Engineer: The target is the ribosomal N-acetyltransferase YdaF from Pseudomonadota: MKTEVRGVANFSNVLRGSFHACFLGYSLGEKWQGQGLMHEALQTAIRYMLRQQRMHRIMANYMPHNHRSGALLTRLGFEREGYAKDYLLIDGQWQDHVLTALTNKEWLPPR

The starting minibinder is: MERRYVIDPSDLTFEDGRAVVRLRIGNDEYIFTFFRTPSGNNLVLIEDPDGEFILLILDGDELEVREVQ

Predicted starting complex, target first:
Amino acid sequence: MKTEVRGVANFSNVLRGSFHACFLGYSLGEKWQGQGLMHEALQTAIRYMLRQQRMHRIMANYMPHNHRSGALLTRLGFEREGYAKDYLLIDGQWQDHVLTALTNKEWLPPR
Amino acid sequence: MERRYVIDPSDLTFEDGRAVVRLRIGNDEYIFTFFRTPSGNNLVLIEDPDGEFILLILDGDELEVREVQ
């Protein structure tokens, strides 16, 4: 059976030092949406990023009308931290974003 | 040109029970970490040389690596 890529995510702007943080972005192929696939995949990858890569903070921002992303991030434990006006240029218009983050309450400094 | 890479046993390690493959292309090193979700889906997390990560969510048990011209 041939393998097909169902979705992609990225952890970008990975910064160490005093920040230990990164940004999460993701997209899922249209036919795979609504099946819980992204939630399970991100839960697995986020756990790895927090535990093995020792991230303290993962940030994910979404457009306010994107209720699917908002619900997904909430289920993953992300908490709203703010609202950015005219945050990103999308389709020729600056779009507001809800700012969220997931913090690792069990984070310990490296030995 | 399509190439197949045979993983040398010395390039495969297990970290926290997960298969990890380190692939060197020129002076760049890519680190592939393989996961299986509870529902049986396979994931590959790829760390690039800049320390950024890309997650691939797969619909199967195999991943073909190909070089493109």
């Amino acid at each position: 059976m041939k393998t097909e890529v169902r979705g992609v995510a990225n952890f970008s702007n990975v910064l160490r030092g005093s920040f230990h943080a990164c940004f999460l972005g993701y997209s899922l192929g249209e036919k795979w949406q609504g099946q819980g696939l992204m939630h399970e995949a991100l839960q697995t990858a986020i756990r790895y990023m927090l535990r093995q890569q020792r991230m303290h903070r993962i940030m994910a921002n979404y457009m306010p009308h994107n209720h699917r992303s908002g619900a997904l991030l909430t289920r993953l434990g992300f908490e709203r931290e703010g609202y950015a006006k005219d945050y990103l240029l999308i389709d020729g218009q600056w779009q507001d974003h809800v700012l969220t983050a997931l913090t690792n309450k069990e984070w310990l400094p490296p030995r | 040109m399509e190439r197949r890479y045979v993983i040398d046993p010395s390039d495969l390690t297990f970290e926290d029970g997960r298969a990890v493959v380190r692939l060197r292309i020129g002076n760049d090193e890519y680190i592939f970490t393989f996961f299986r979700t509870p529902s049986g889906n396979n994931l590959v997390l790829i760390e690039d040389p800049d320390g950024e990560f890309i997650l691939l969510i797969l619909d199967g048990d195999e991943l073909e690596v190909r070089e493109v011209q």

Analyst: Every structure and outcome here is a computed prediction, untested by experiment.

Engineer: Is R18->N/I54->V in the binder an upgrade over the starting design, our first reference?

Analyst: No, it's predicted to be a sideways move. Binder R18 only grazes target Y48 and Q52, and asparagine makes no lasting contact. Either side chain at 54 just brushes the target's V8 to N10 strand, so little seems to be at stake.

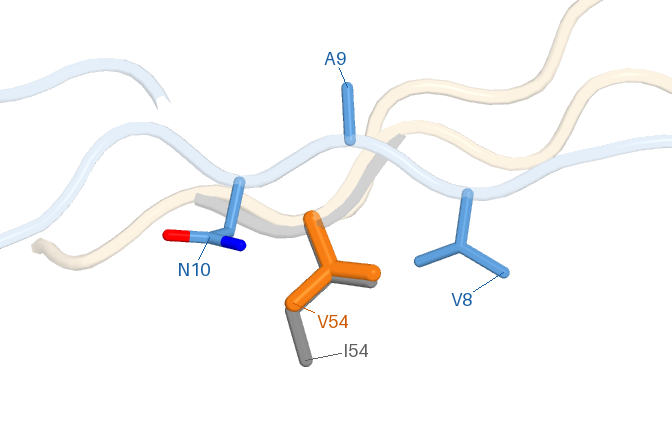
I54->V beside target V8, A9 and N10, with the old side chain gray, the new one orange and target residues blue. Throughout, dashed lines are the polar contacts of just the one model drawn; some don't hold up in repeat predictions, and the text doesn't count them.

Engineer: Compare G17->D/N41->R/I54->T with the reference: which binds more tightly?

Analyst: The candidate, by prediction, so it becomes the reference. Threonine's hydroxyl at 54 hydrogen-bonds to target N10, which isoleucine's side chain cannot do. Binder R41 still rests on target L37, but trades a hydrogen bond with target R6 for a nearby like charge. D17 makes no stable contact. The threonine plausibly helps, though it isn't isolated.

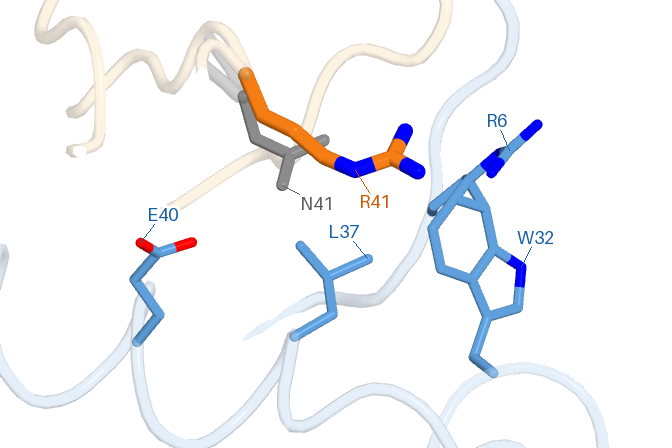
N41->R with target R6, W32, L37 and E40.

Engineer: Rate R18->D/T54->I/I57->V for binding.

Analyst: Harmful, the model suggests. Binder R18 now lies against target Y48 and Q52, whereas the short aspartate hardly reaches Y48. Isoleucine at 54 gives up the bond to target N10, and valine at 57 loses target M38 and A41 while picking up G7. Any of these losses could contribute.

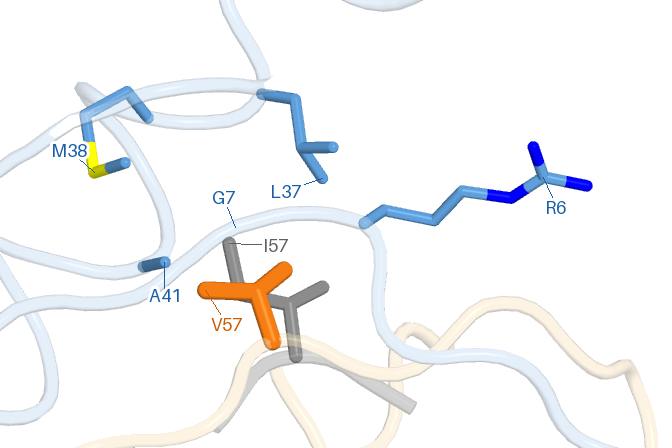
I57->V with target R6, G7, L37, M38 and A41.

Engineer: If F35->L/E62->Y goes in, what happens to binding?

Analyst: Predicted binding stays put. Leucine covers target T44 and Y48 as phenylalanine does, so an aromatic ring appears optional at 35. Tyrosine at 62 adds packing and a hydrogen bond at target M1, with no evident benefit.

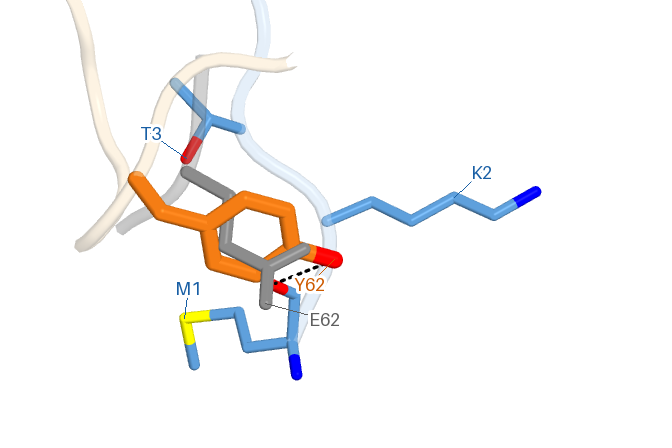
E62->Y with target M1, K2 and T3.

Engineer: Does L55->F/E64->L undermine what the reference does well?

Analyst: Yes, it's predicted to weaken binding. Binder L55 sits between target A9 on the strand and A41 and A45 on the helix. Phenylalanine leans toward target F11, Y48 and M49 instead, and binder L45 loses F11, which suggests crowding. Leucine at 64 also removes a salt bridge to target K2.

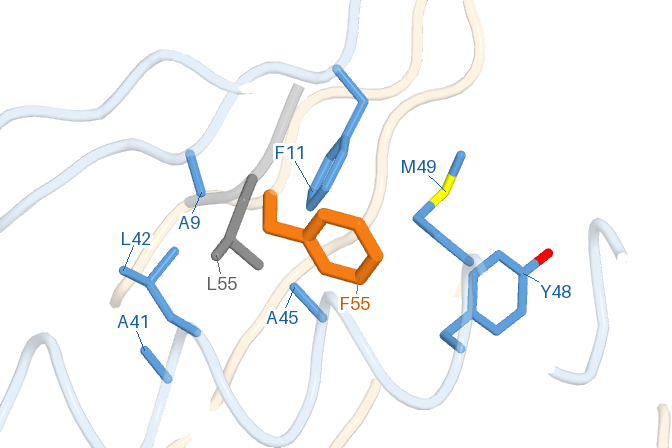
L55->F with target A9, F11, A41, L42, A45, Y48 and M49.

Engineer: Is I57->V/R66->Q an upgrade?

Analyst: No, the prediction is level. Valine leaves target R6, L37, M38 and A41 but finds V8 and W32, and neither residue at 66 holds a contact. This hints that the earlier setback involving I57->V owes more to its companion mutations.

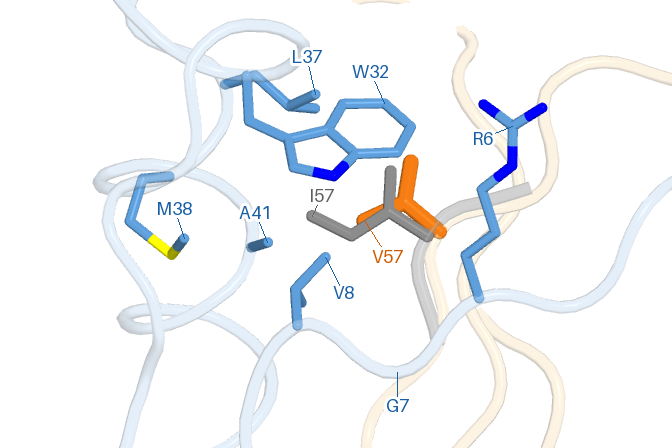
I57->V with target R6, G7, V8, W32, L37, M38 and A41.

Engineer: Which binds more tightly, D59->A/E62->R/L63->F or the reference?

Analyst: Neither; they look equivalent in the model. Alanine at 59 keeps the backbone bond to target E4 and sheds both a salt bridge with R6 and a repulsion from E4, which may cancel. Position 62 loses its backbone bond to target T3 as binder E64 gains one, and 63 stays marginal.

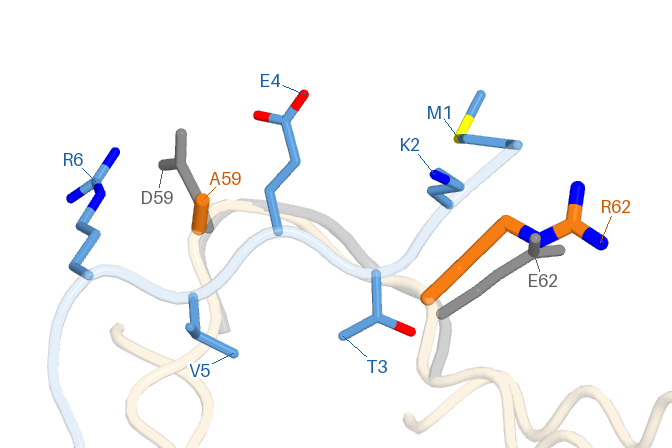
D59->A and E62->R beside target M1 through R6.

Engineer: How would you rate N27->G/T33->V?

Analyst: Beneficial, according to the prediction, and both mutations carry forward. Position 33 touches target Y48 before and after. Valine replaces a hydroxyl with a methyl, which may suit that aromatic ring, while glycine could ease the binder's loop at 27, which has no stable target contact. The contacts alone don't explain the gain.

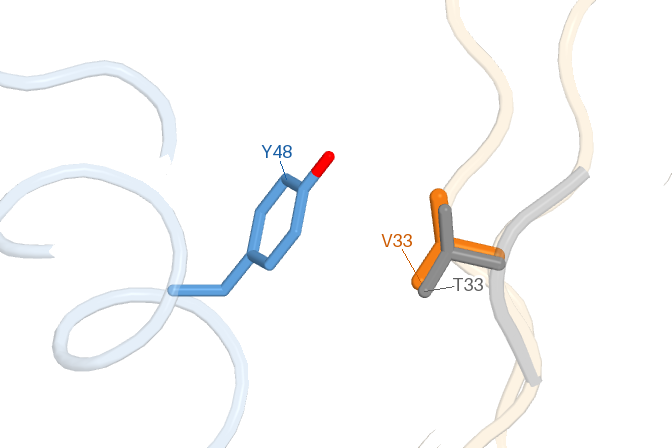
T33->V with target Y48.

Engineer: What happens to binding with N42->I/L63->F?

Analyst: It's expected to decrease. Binder L63 now touches target V5, and phenylalanine loses that. Position 42 engages nothing steadily either way, yet binder L55 loses its backbone bond and packing with target V8. A disturbed strand pairing is possible, but the cause is unclear.

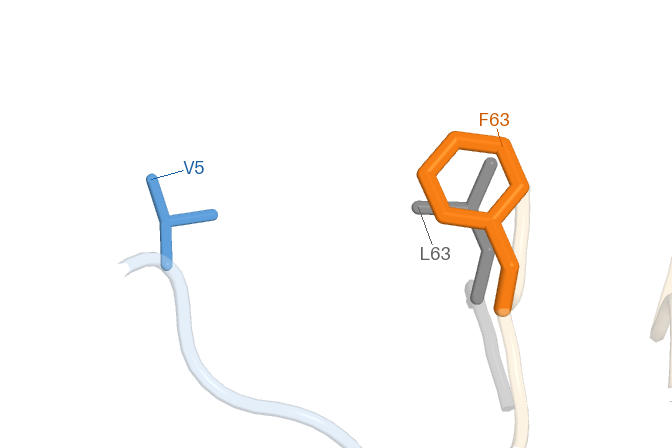
L63->F with target V5.

Engineer: Does P9->L/D28->E/T37->V undercut the reference?

Analyst: No, it's predicted to build on it, and becomes the new reference. Valine at 37 gives up threonine's hydrogen bond to target E40 but packs against both E40 and T44. Binder S39 still bonds to E40, so nonpolar coverage may be worth more here. Positions 9 and 28 lack stable contacts, though they could act through the fold.

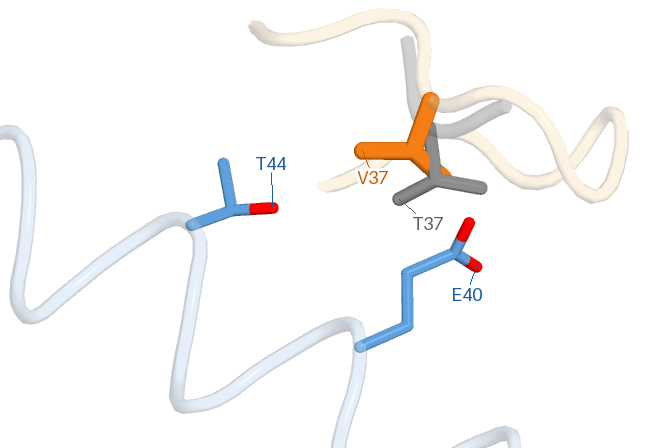
T37->V with target E40 and T44.

Engineer: Is R41->E/E52->L/L55->W an upgrade?

Analyst: No, it's a large predicted downgrade. Glutamate at 41 gains a salt bridge to target R6, and position 52 stays on target S12. But tryptophan loses target V8 and A41 and reaches toward F11 and Y48. The binder shifts, with its R18 and V33 leaving Y48 and its L45 leaving F11. As with phenylalanine, excess bulk at 55 is a likely cause.

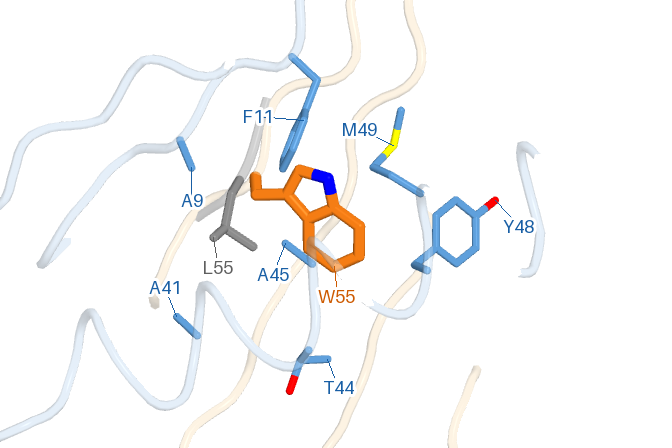
L55->W with target A9, F11, A41, T44, A45, Y48 and M49.

Engineer: Compare P38->N/L55->G with the reference: which holds the target better?

Analyst: The reference, by a wide predicted margin. Glycine keeps the backbone bond to target A9 but loses the one to V8, along with all of leucine's packing. The binder moves, and its S39 lets go of target E40. Position 38 only skims E40 either way, so the emptied space at 55 is the stronger suspect.

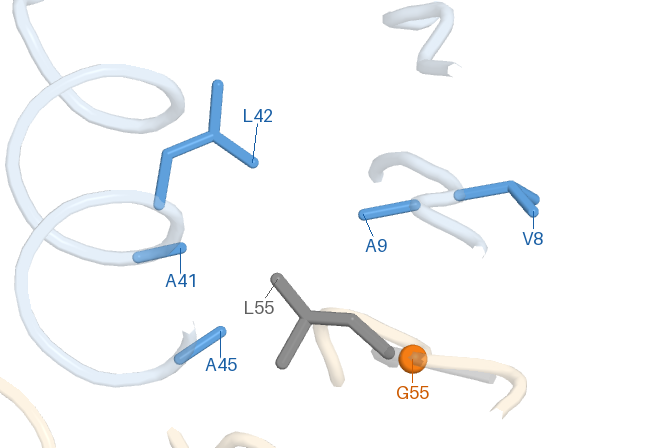
L55->G with target V8, A9, A41, L42 and A45.

Engineer: Rate F35->Y/T54->L/L55->V.

Analyst: Harmful, as modelled. Tyrosine retains target T44 and Y48, and leucine at 54 adds packing on target V5 and G7. Valine at 55 preserves the backbone pairing but trades packing on target V8 and A41 for F11, which binder L45 again loses. Leucine's shape may matter as well as its hydrophobicity.

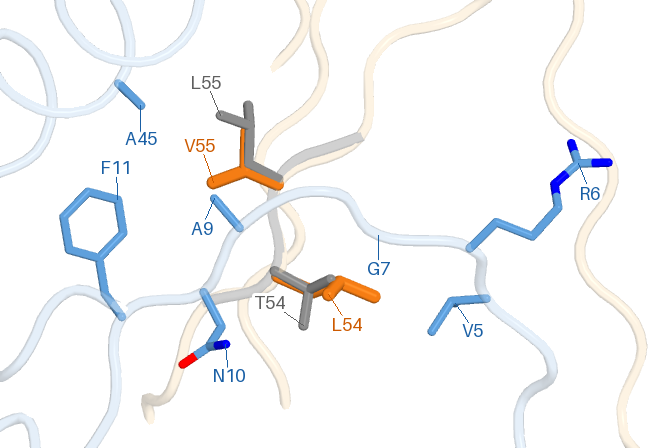
L55->V and T54->L with target V5, R6, G7, A9, N10, F11 and A45.

Engineer: Suppose we introduce V33->M/L45->F/L63->I. What happens?

Analyst: Predicted binding drops sharply. Methionine stays on target Y48, phenylalanine adds target A45 and M49 to leucine's F11 and Y48, and isoleucine reaches target V5. However, binder R18 loses target Y48 and Q52, and binder F53 loses V14. The larger side chains may be displacing their neighbors.

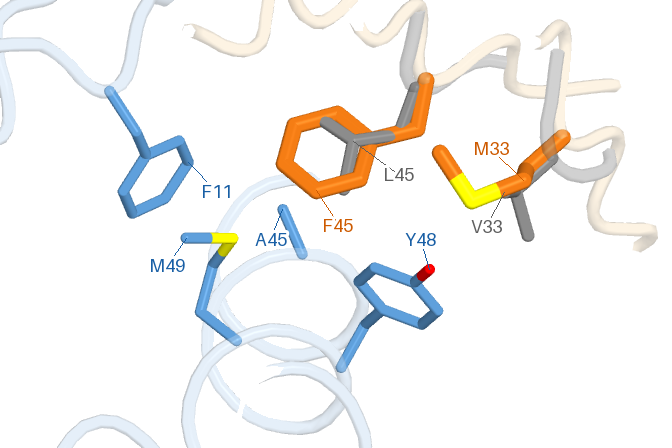
L45->F and V33->M with target F11, A45, Y48 and M49.

Engineer: Does F35->Q/F53->I/L63->I undermine the reference?

Analyst: Yes, the model expects weaker binding. Polar glutamine keeps target T44 but loses Y48. Isoleucine at 53 holds target F11 and M49 and gains a hydrogen bond to N10, yet misses V14 and Q53, which the ring reaches. Position 63 again picks up target V5. Reduced packing at 35 or 53 could account for it.

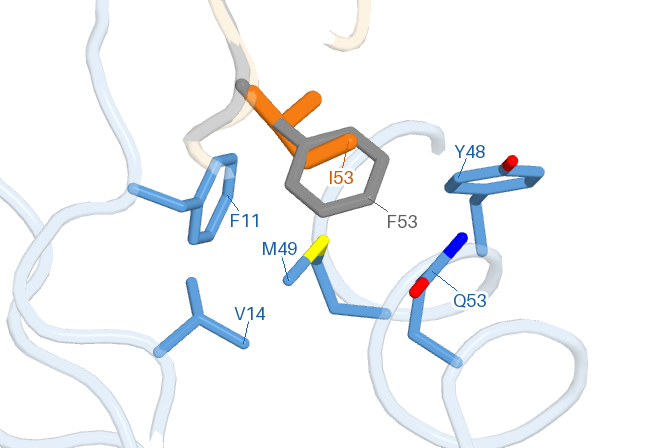
F53->I with target F11, V14, Y48, M49 and Q53.

Engineer: Is E52->N/L63->F an upgrade?

Analyst: No, it's another sideways move in the predictions. Asparagine stays on target S12 and adds a hydrogen bond to the N13 backbone, without apparent gain. Neither residue at 63 has a lasting contact in this comparison.

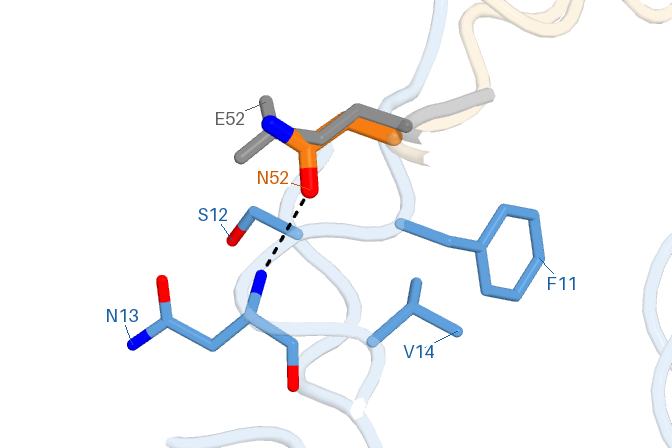
E52->N with target F11, S12, N13 and V14.

Engineer: Which design comes out best overall?

Analyst: The one carrying G17->D/N41->R/I54->T, N27->G/T33->V and P9->L/D28->E/T37->V. It is predicted to bind far better than the start, with a confidently modelled interface.

Its sequence is: MERRYVIDLSDLTFEDDRAVVRLRIGGEEYIFVFFRVPSGRNLVLIEDPDGEFTLLILDGDELEVREVQ

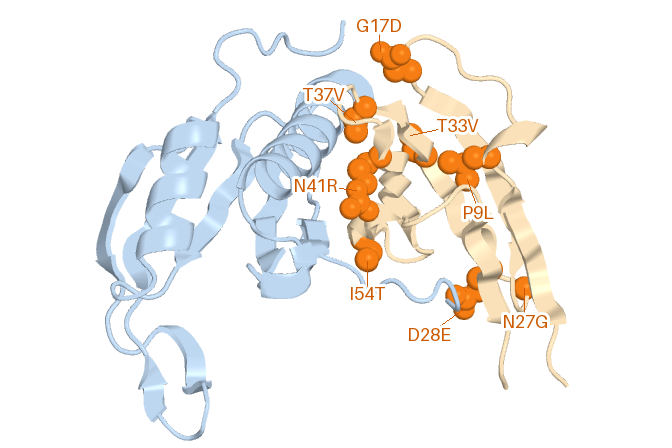
The final complex, with the target pale blue, the binder pale orange and side chains that differ from the start as orange spheres.

Engineer: What does this target want from a binder?

Analyst: The predictions favor a strand that pairs with the target backbone at V8, A9 and F11, backed by a nonpolar face against the helix from L37 to Q53. Binder 55 looks best as leucine, since every candidate with something larger or smaller there fares worse, though always alongside other mutations. Beside it, they favor a ring at 53 spanning target F11, V14, M49 and Q53, leucines at 43 and 45, and isoleucine or valine at 57.

Along the helix, they favor valine at binder 33 and 37, phenylalanine or leucine at 35, arginine at 18 over target Y48 and Q52, and serine at 39 bonding to target E40. Avoid extra bulk around target F11 and Y48, a gap at binder 55, or less coverage of Y48. Added contacts at the edges, such as target M1 or N13, bring no predicted gain.